# An antibody Fv at the surface of an HMA domain

The starting design is an antibody Fv modelled against an HMA domain-containing protein.

Target: MTKKLTFKTNIKCNGCIATVTPFFQKNESIKKWSVDLESPDRVLTVELEGGKASEVENLIKEAGYVSEPIG

Starting design: VH: QVQLVQSGAEVKKPGSSVKVSCKASGYTFKDSSISWVRQAPGQGLEYLGIISILVDSTNYNEKFKGRVTITADKSTSTAYMELSSLRSEDTAVYYCARGPLVGDDDDESSNVWGQGTMVTVSS VL: DVVMTQSPLSLPVTLGQPASISCRSSQSLVDSNGNTLLYWFQQRPGQSPRRLIYELSNRDSGVPDRFSGSGSGTDFTLKISRVEAEDVGVYYCMQFLDADRTFGQGTKLEIK

A model of the two together, with the target as the first chain:
């Protein structure tokens, strides 16, 4: 069952996207993701099949960024 | 065909309010943010604020804080900008814009602007 | 507030010649990850603005490669290697380091 998770992040730019992309690509549970780079909160949306929000937060941390789950 | 279509031109008196609409189509409205920028006649661009629609979070340019309100209606895919206590200096073309969504889907990476709404404030 | 100052404000150019537009910010636009949050917009006569360059030097989709951006933390340049008639318009730099955004005054490019 696919679920949609939303995070506040400090992923500010396209260079930041390039840095996080390989971390997300390694995780087979992440089916789709995007960052709204114009959002003040740099809102990340992730479609996850299996797995937990904490796994996404860990991937973001490993890439050198910060996240906070929302709603 | 990603589009932002704004409401029509308005003529207002000083002290009144205006509410400009921005209807989105061709993409998932709630996953993005809508920003508002204005341009007085013969002048440059000036940022008003933004709404992050999914989280219903707003940020406003300090210059307009207290006079500008930005909202969105997810059911109609429409964003709104309301400017109160209008002055002649608020005469401008008002634009809405959607910034890129960047990730593993490159279909929505474009910066898209509405056609602009002329607001004229005169007595 | 971050102040963005453009020069020149008016730029007449002969068709086929290069054009160069400068933008200076009142503070560094380099974020903690080393990315430069500087953007260029074009507004053709009678049209809405469109983004040309994001994050210093990256062209948006559909932007011709005759447009290039460069610079340092506070001094930036938009170059057009060979000006075409369709390039007429006003060019704005913008910073997006913080939640608030500020634009330069604009540079009007004209064919002389």
């Amino acid at each position: 069952m696919t679920k949609k998770l939303t995070f506040k992040t400090n992923i500010k730019c396209n260079g930041c996207i390039a840095t996080v992309t390989p971390f997300f690509q390694k995780n087979e549970s992440i089916k789709k993701w995007s960052v709204d780079l114009e959002s003040p909160d740099r809102v990340l949306t992730v479609e996850l099949e299996g797995g937990k929000a904490s796994e996404v937060e860990n991937l973001i941390k490993e890439a050198g960024y910060v996240s906070e789950p929302i709603g | 065909q990603v589009q932002l279509v704004q409401s029509g031109a308005e003529v207002k008196k000083p002290g009144s309010s205006v509410k400009v609409s921005c209807k989105a189509s061709g993409y998932t409205f709630k996953d993005s943010s809508i920003s508002w920028v204005r341009q007085a006649p013969g002048q440059g661009l000036e940022y008003l604020g933004i709404i992050s629609i999914l989280v219903d979070s707003t940020n406003y340019n300090e210059k307009f804080k207290g006079r500008v309100t930005i909202t969105a209606d997810k059911s109609t895919s429409t964003a709104y900008m309301e400017l109160s206590s209008l002055r002649s200096e608020d005469t401008a073309v008002y634009y809405c814009a959607r910034g890129p969504l960047v990730g593993d889907d490159d279909d929505e990476s474009s910066n898209v602007w509405g056609q602009g709404t002329m607001v004229t404030v005169s007595s | 507030d971050v102040v963005m100052t453009q020069s020149p404000l008016s730029l007449p150019v002969t068709l086929g010649q290069p054009a160069s537009i400068s933008c200076r910010s009142s503070q560094s636009l380099v974020d903690s990850n080393g990315n430069t949050l500087l953007y260029w917009f074009q507004q053709r006569p009678g049209q809405s603005p469109r983004r040309l360059i994001y994050e210093l030097s990256n062209r948006d989709s559909g932007v011709p490669d005759r447009f290039s951006g460069s610079g340092s933390g506070t001094d930036f340049t938009l170059k057009i290697s060979r000006v075409e008639a369709e390039d007429v318009g006003v060019y704005y730099c913008m910073q997006f380091l913080d939640a608030d955004r500020t634009f330069g005054q604009g540079t009007k490019l004209e064919i002389k």

Residues are numbered sequentially along each chain. The heavy CDR-H3 loop pairs its backbone with target Trp33 and Val35, while both antibody chains gather around the adjoining target segment from Asp36 to Pro40. The light chain also covers target Lys12 to Gly15, where a loop enters a helix. All structures and outcomes here are computed from models of the interface, not measured.

## Round 1: heavy S32T and light N35D

Heavy Ser32, which grazes target Asp36, becomes threonine, and light Asn35, which rests on target Cys13, becomes aspartate. The pair ranks far below the starting design, and no reliable complex emerges. Either the added branch or the new charge could be responsible.

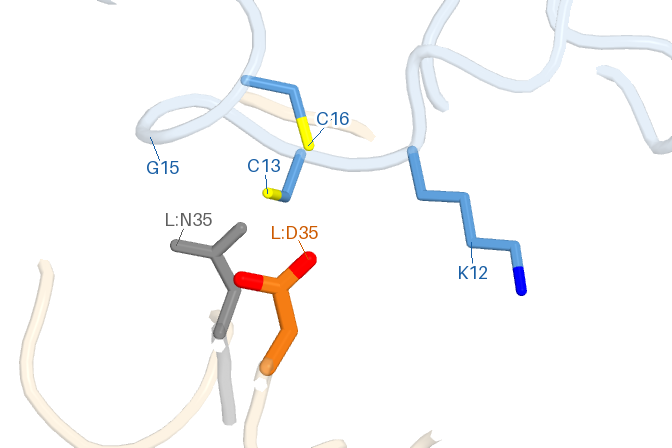
Light N35D overlaid on the earlier pose near target Lys12, Cys13, Gly15 and Cys16, with the old side chain gray, the new orange and target residues blue. These views use one predicted model apiece and draw its polar contacts as dashes; some don't hold up in repeat predictions, and the text doesn't count them.

## Round 2: heavy S35A and light E55F

Heavy Ser35 brushes target Glu38, while light Glu55 hydrogen-bonds to the backbone of target Asn14 and Gly15. Changing them to alanine and phenylalanine is predicted to be deleterious and leaves the pose uncertain. Phenylalanine cannot make those bonds at the start of the helix, which may contribute.

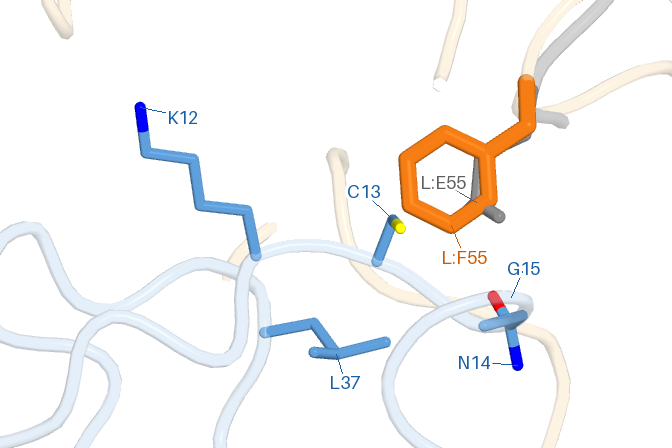
Light E55F overlaid on the earlier pose beside target Cys13, Asn14 and Gly15.

## Round 3: heavy S33T and light R101S

Threonine replaces heavy Ser33, a hydrogen-bond partner of target Asp36, and serine replaces light Arg101, which forms a salt bridge with target Glu38. By the model, this variant is much less likely to bind, and it has no settled placement. Losing the positive charge is one plausible cause.

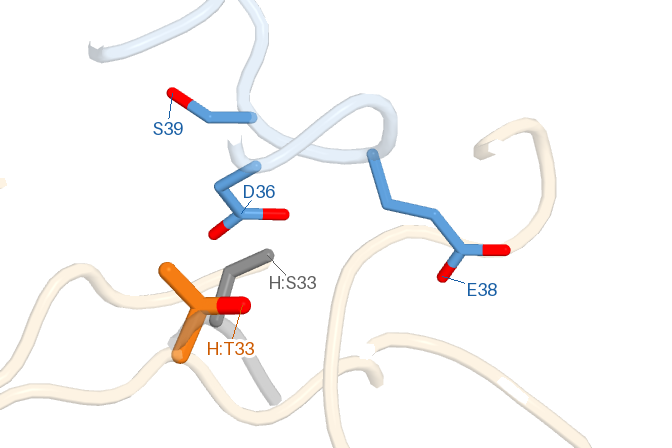
Heavy S33T overlaid on the earlier pose near target Asp36, Glu38 and Ser39.

## Round 4: light F96R

Light Phe96 lies against target Glu38 and Arg42. With arginine in its place, predicted affinity decreases sharply and no dependable pose remains. Repulsion from target Arg42 and lost nonpolar packing may outweigh any attraction to the glutamate.

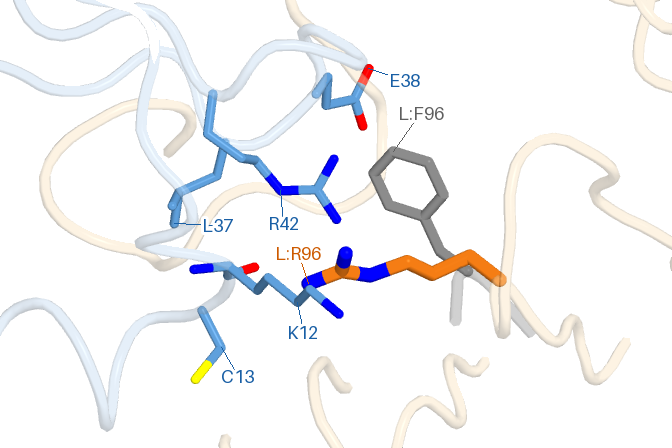
Light F96R overlaid on the earlier pose near target Leu37, Glu38 and Arg42.

## Round 5: heavy R98Y and light D31L

Heavy Arg98 makes marginal contact with target Glu38, as light Asp31 does with target Lys12, Cys13 and Cys16. The variant with tyrosine and leucine ranks lower and cannot be placed with confidence. Each substitution removes a charge complementary to a target neighbour, perhaps weakening longer-range attraction.

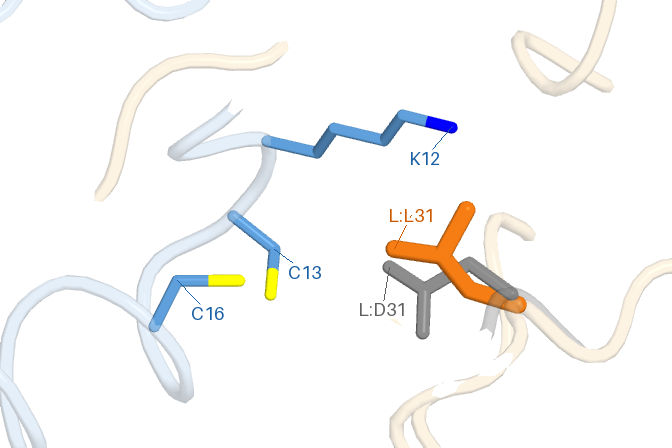
Light D31L overlaid on the earlier pose beside target Lys12, Cys13 and Cys16.

## Round 6: light D31E and light F96W

Light Asp31, near target Lys12, lengthens to glutamate, and light Phe96, against target Glu38 and Arg42, grows to tryptophan. The combination is predicted to be neutral, and the starting design remains the current lead. Tryptophan also reaches target Leu37, while light Asn33 loses touch with target Tyr65. Conserving charge and aromatic character probably explains the tolerance.

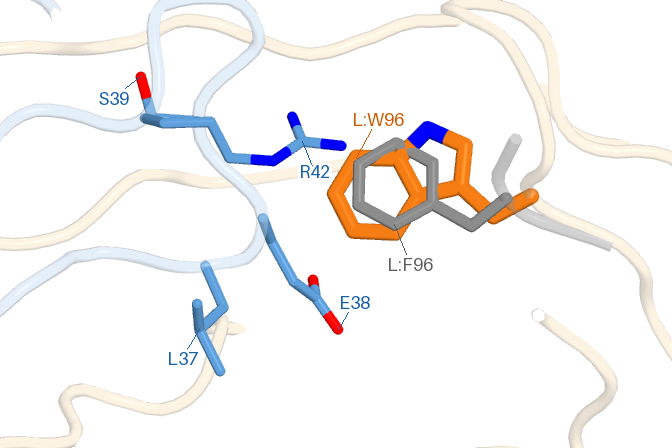
Light F96W with target Leu37, Glu38, Ser39 and Arg42.

## Round 7: heavy V102W

Heavy Val102 nestles against target Ile17 and Leu37 and pairs its backbone with target Val35. Tryptophan here is predicted to be strongly deleterious, yielding no convincing complex. Its rings are probably too bulky for the space beside the paired backbones.

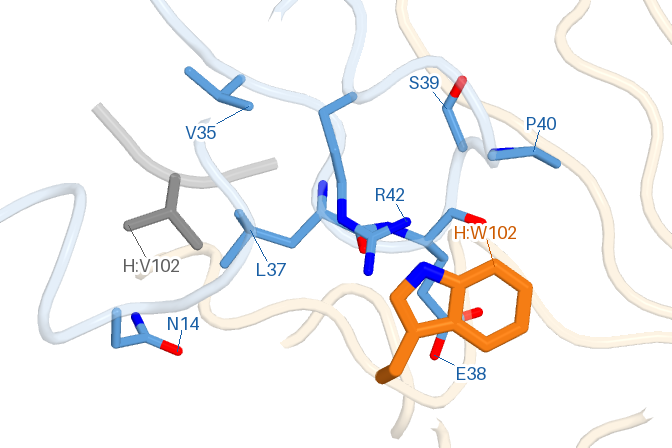
Heavy V102W overlaid on the earlier pose near target Asn14, Val35 and Leu37.

## Round 8: heavy S35N and heavy G103S

Asparagine replaces heavy Ser35, at the fringe of target Glu38, and serine replaces heavy Gly103, which skims target Trp33 and Ser34. The design ranks lower, with an unresolved binding mode. Such faint contacts do not explain the result.

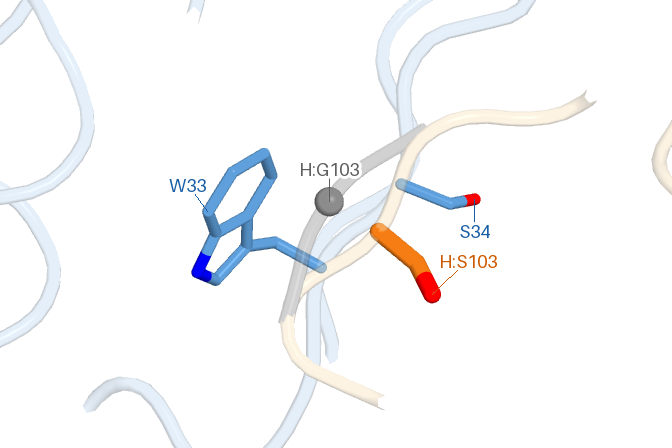
Heavy G103S with target Trp33 and Ser34.

## Round 9: heavy I50E and heavy L54T

Heavy Ile50, against target Glu38 and Pro40, becomes glutamate, and heavy Leu54, against target Thr6, becomes threonine. Predicted affinity falls steeply, and the pose is unreliable. Placing a carboxylate beside target Glu38 is a likely penalty, although the pair does not isolate it.

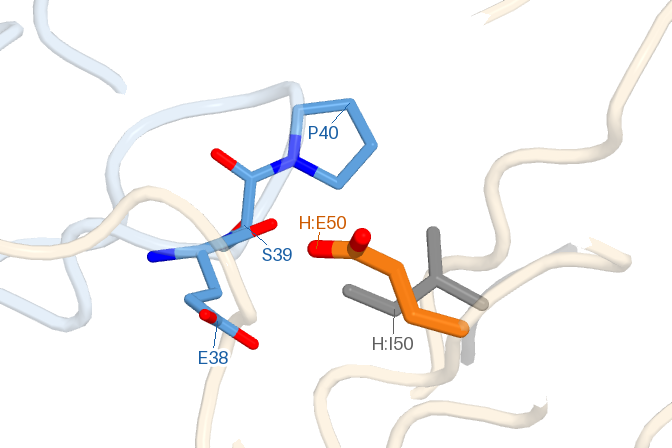
Heavy I50E overlaid on the earlier pose beside target Glu38, Ser39 and Pro40.

## Round 10: heavy D104S

Heavy Asp104 contacts target Lys32 and Trp33 and hydrogen-bonds to the latter's backbone. Serine is predicted to be beneficial, and this variant becomes the current lead. It keeps the interactions with target Trp33 but leaves Lys32, and heavy Lys30 no longer sits close to the like-charged target Lys4. Backbone pairing needs no charge, so removing one from a very acidic loop may ease internal repulsion.

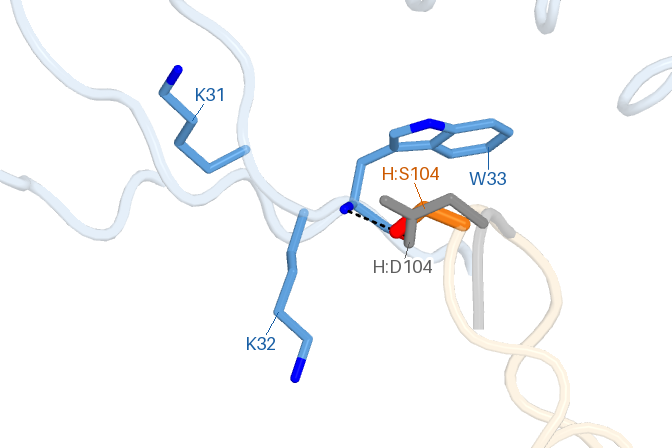
Heavy D104S with target Lys31, Lys32 and Trp33.

## Round 11: light N35Q

Light Asn35, resting on target Cys13, is extended to glutamine. The ranking hardly moves, and the substitution is not retained. Glutamine keeps that contact, suggesting room for a longer neutral residue, although hydrogen bonds from heavy Ser57 to target Asp41 and from light Glu55 to target Gly15 disappear.

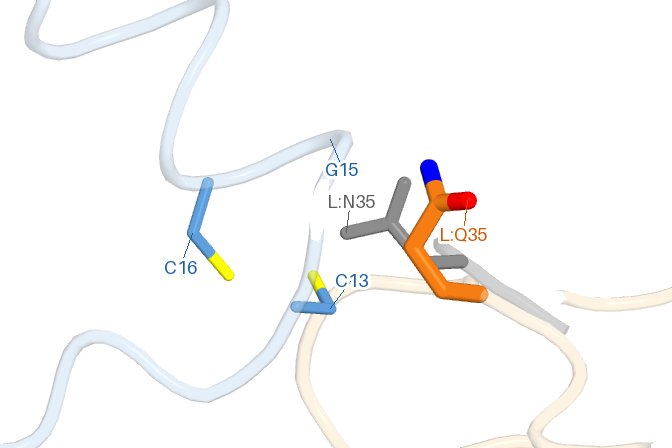
Light N35Q with target Cys13, Gly15 and Cys16.

## Round 12: heavy D31W and light E55N

Tryptophan replaces heavy Asp31, the salt-bridge partner of target Lys4, and asparagine replaces light Glu55 at target Cys13 to Gly15. The model finds binding far less likely and offers no trustworthy pose. Removing either carboxylate could undo a polar anchor.

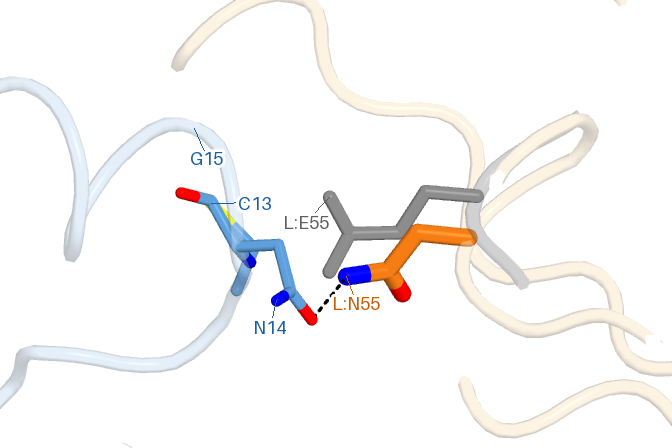
Light E55N with target Cys13, Asn14 and Gly15.

## Round 13: light L37I and light F96L

In the current lead, light Leu37 just reaches target Cys13, and light Phe96 leans on target Glu38. Isoleucine and leucine at these positions are predicted to be neutral and are not adopted. Isoleucine sits more closely on target Cys13, while leucine still meets target Glu38 and bonds through its backbone to target Arg42. An aromatic ring thus seems dispensable at light position 96.

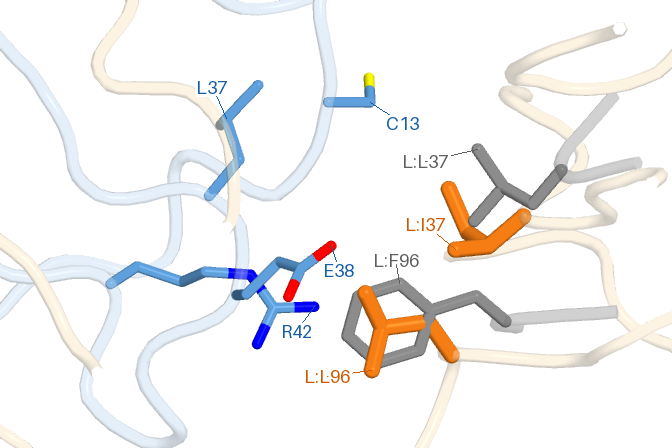
Light F96L and L37I with target Cys13, Leu37, Glu38 and Arg42.

## Round 14: heavy P100H and light L37F

Heavy Pro100, against target Glu38, becomes histidine, and light Leu37, at the edge of target Cys13, becomes phenylalanine. The variant ranks far higher, and both substitutions join the current lead.

Heavy His100 stays against target Glu38 and adds hydrogen bonds from its backbone to target Asp36 and the backbone of target Leu37. Light Phe37 settles onto target Cys13. Elsewhere, heavy Thr28 bonds to target Lys4, heavy Leu54 reaches target Ile70, and heavy Val55 trades that residue for target Lys8, while light Glu55 loses its bond to target Gly15.

Proline lacks an amide hydrogen, so replacing it plausibly extends the backbone pairing, while the phenyl ring may fill a gap. The two contributions cannot be separated.

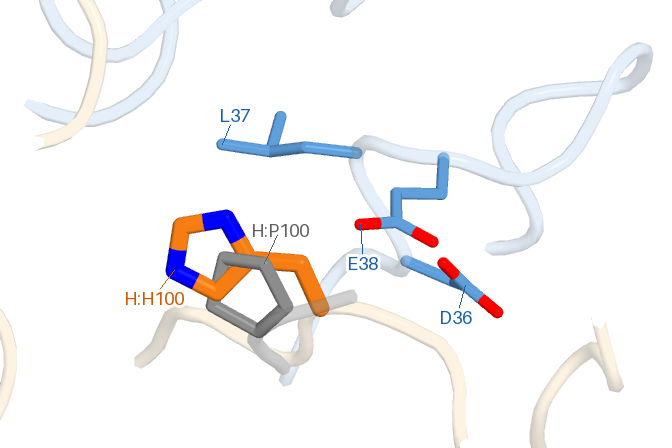
Heavy P100H with target Asp36, Leu37 and Glu38.

## Round 15: light Y54H and light R101T

Light Tyr54, a framework residue, lies against and hydrogen-bonds to target Asn14, and light Arg101 pairs with target Glu38. With histidine and threonine in their places, predicted affinity decreases. Histidine keeps only the hydrogen bond, threonine makes no lasting contact, and heavy His100 loses its bond to target Asp36. As in round 3, the missing salt bridge is a reasonable suspect.

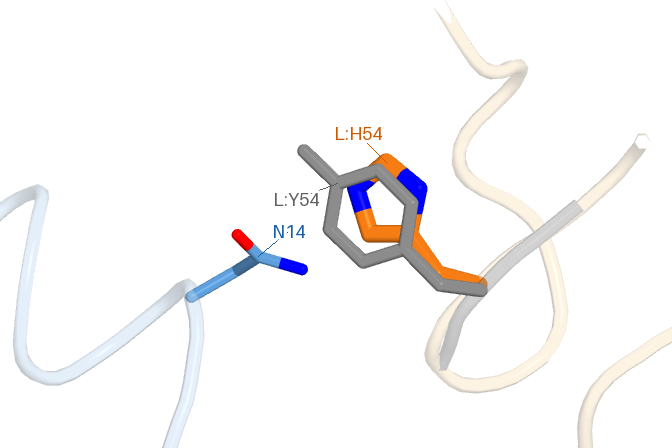
Light Y54H with target Asn14.

## Round 16: heavy V102L and light F96K

Leucine replaces heavy Val102 at target Ile17 and Leu37, and lysine replaces light Phe96 at target Glu38. Together they are predicted to be highly deleterious. Leucine preserves valine's contacts and adds target Asn14, but lysine scarcely meets the target, and light Arg51 loses a salt bridge to target Glu38. Round 4 points toward the positive charge as the cause, though a cost from leucine remains possible.

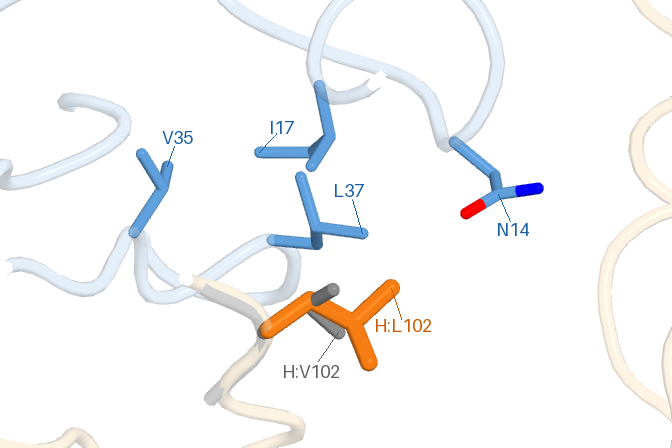
Heavy V102L with target Asn14, Ile17, Val35 and Leu37.

## Round 17: heavy L54S and light N35S

Heavy Leu54, touching target Thr6 and Ile70, and light Asn35, touching target Cys13, both become serine. This design is more likely to bind, by the model, and becomes the current lead. Heavy Ser54 only grazes target Val43 and Ile70, light Ser35 stays on target Cys13, and light Tyr54 loses its hydrogen bond to target Asn14. These contacts do not account for the gain.

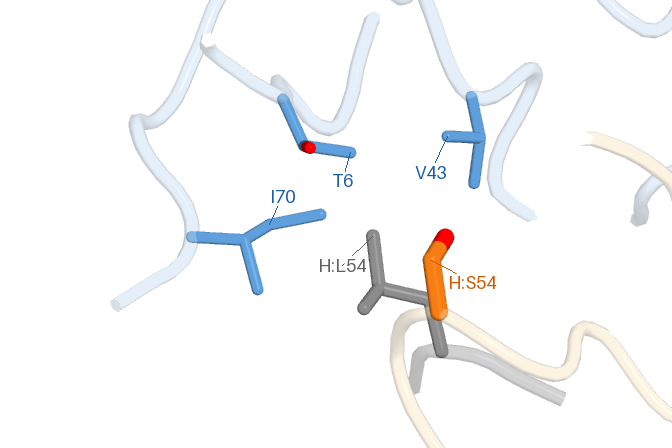
Heavy L54S with target Thr6, Val43 and Ile70.

## Round 18: heavy I50L

Heavy Ile50, against target Glu38 and Pro40, is exchanged for leucine. The variant ranks about level with the current lead and is set aside. Leucine keeps target Glu38 but loses Pro40, and heavy Val55 parts from target Asp41. Nonpolar character may matter more here than exact shape.

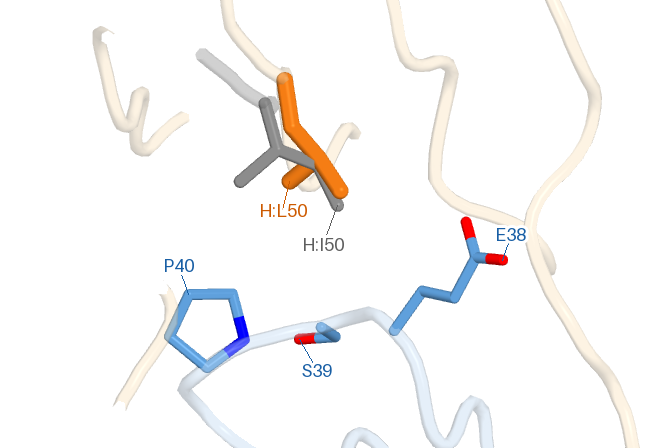
Heavy I50L with target Glu38, Ser39 and Pro40.

## The resulting design and the target's preferences

The best design comes from round 17 and ranks far above the start. It carries heavy L54S, P100H and D104S with light N35S and L37F, and its interface is confidently predicted.

Final design: VH: QVQLVQSGAEVKKPGSSVKVSCKASGYTFKDSSISWVRQAPGQGLEYLGIISISVDSTNYNEKFKGRVTITADKSTSTAYMELSSLRSEDTAVYYCARGHLVGSDDDESSNVWGQGTMVTVSS VL: DVVMTQSPLSLPVTLGQPASISCRSSQSLVDSNGSTFLYWFQQRPGQSPRRLIYELSNRDSGVPDRFSGSGSGTDFTLKISRVEAEDVGVYYCMQFLDADRTFGQGTKLEIK

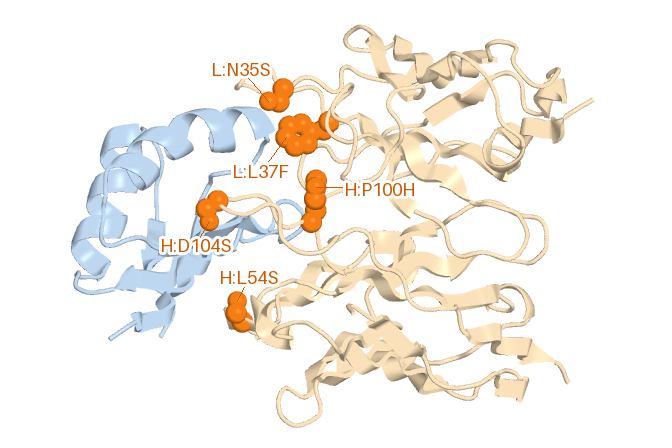
The final complex, with the target pale blue, the binder pale orange and side chains that differ from the start as orange spheres.

The predictions favor a CDR-H3 that pairs its backbone with target Trp33, Val35 and Leu37, using serine at heavy 104, compact valine at heavy 102 and histidine at heavy 100, the last tested only alongside light Phe37. Around target Glu38, they favor positive charge from light Arg51 and Arg101 and nonpolar side chains at heavy 50 and light 96. Heavy Asp31 and Ser33 supply polar anchors to target Lys4 and Asp36. At target Cys13 and Asn14, the preferred light chain offers aromatic Phe37 and Tyr54, acidic Glu55 and a neutral polar residue at position 35.

The clearest things to avoid are positive charge at light 96 and great bulk at heavy 102. Paired substitutions also argue, less directly, against an acid at heavy 50 or light 35, and against giving up light Glu55 or Arg101.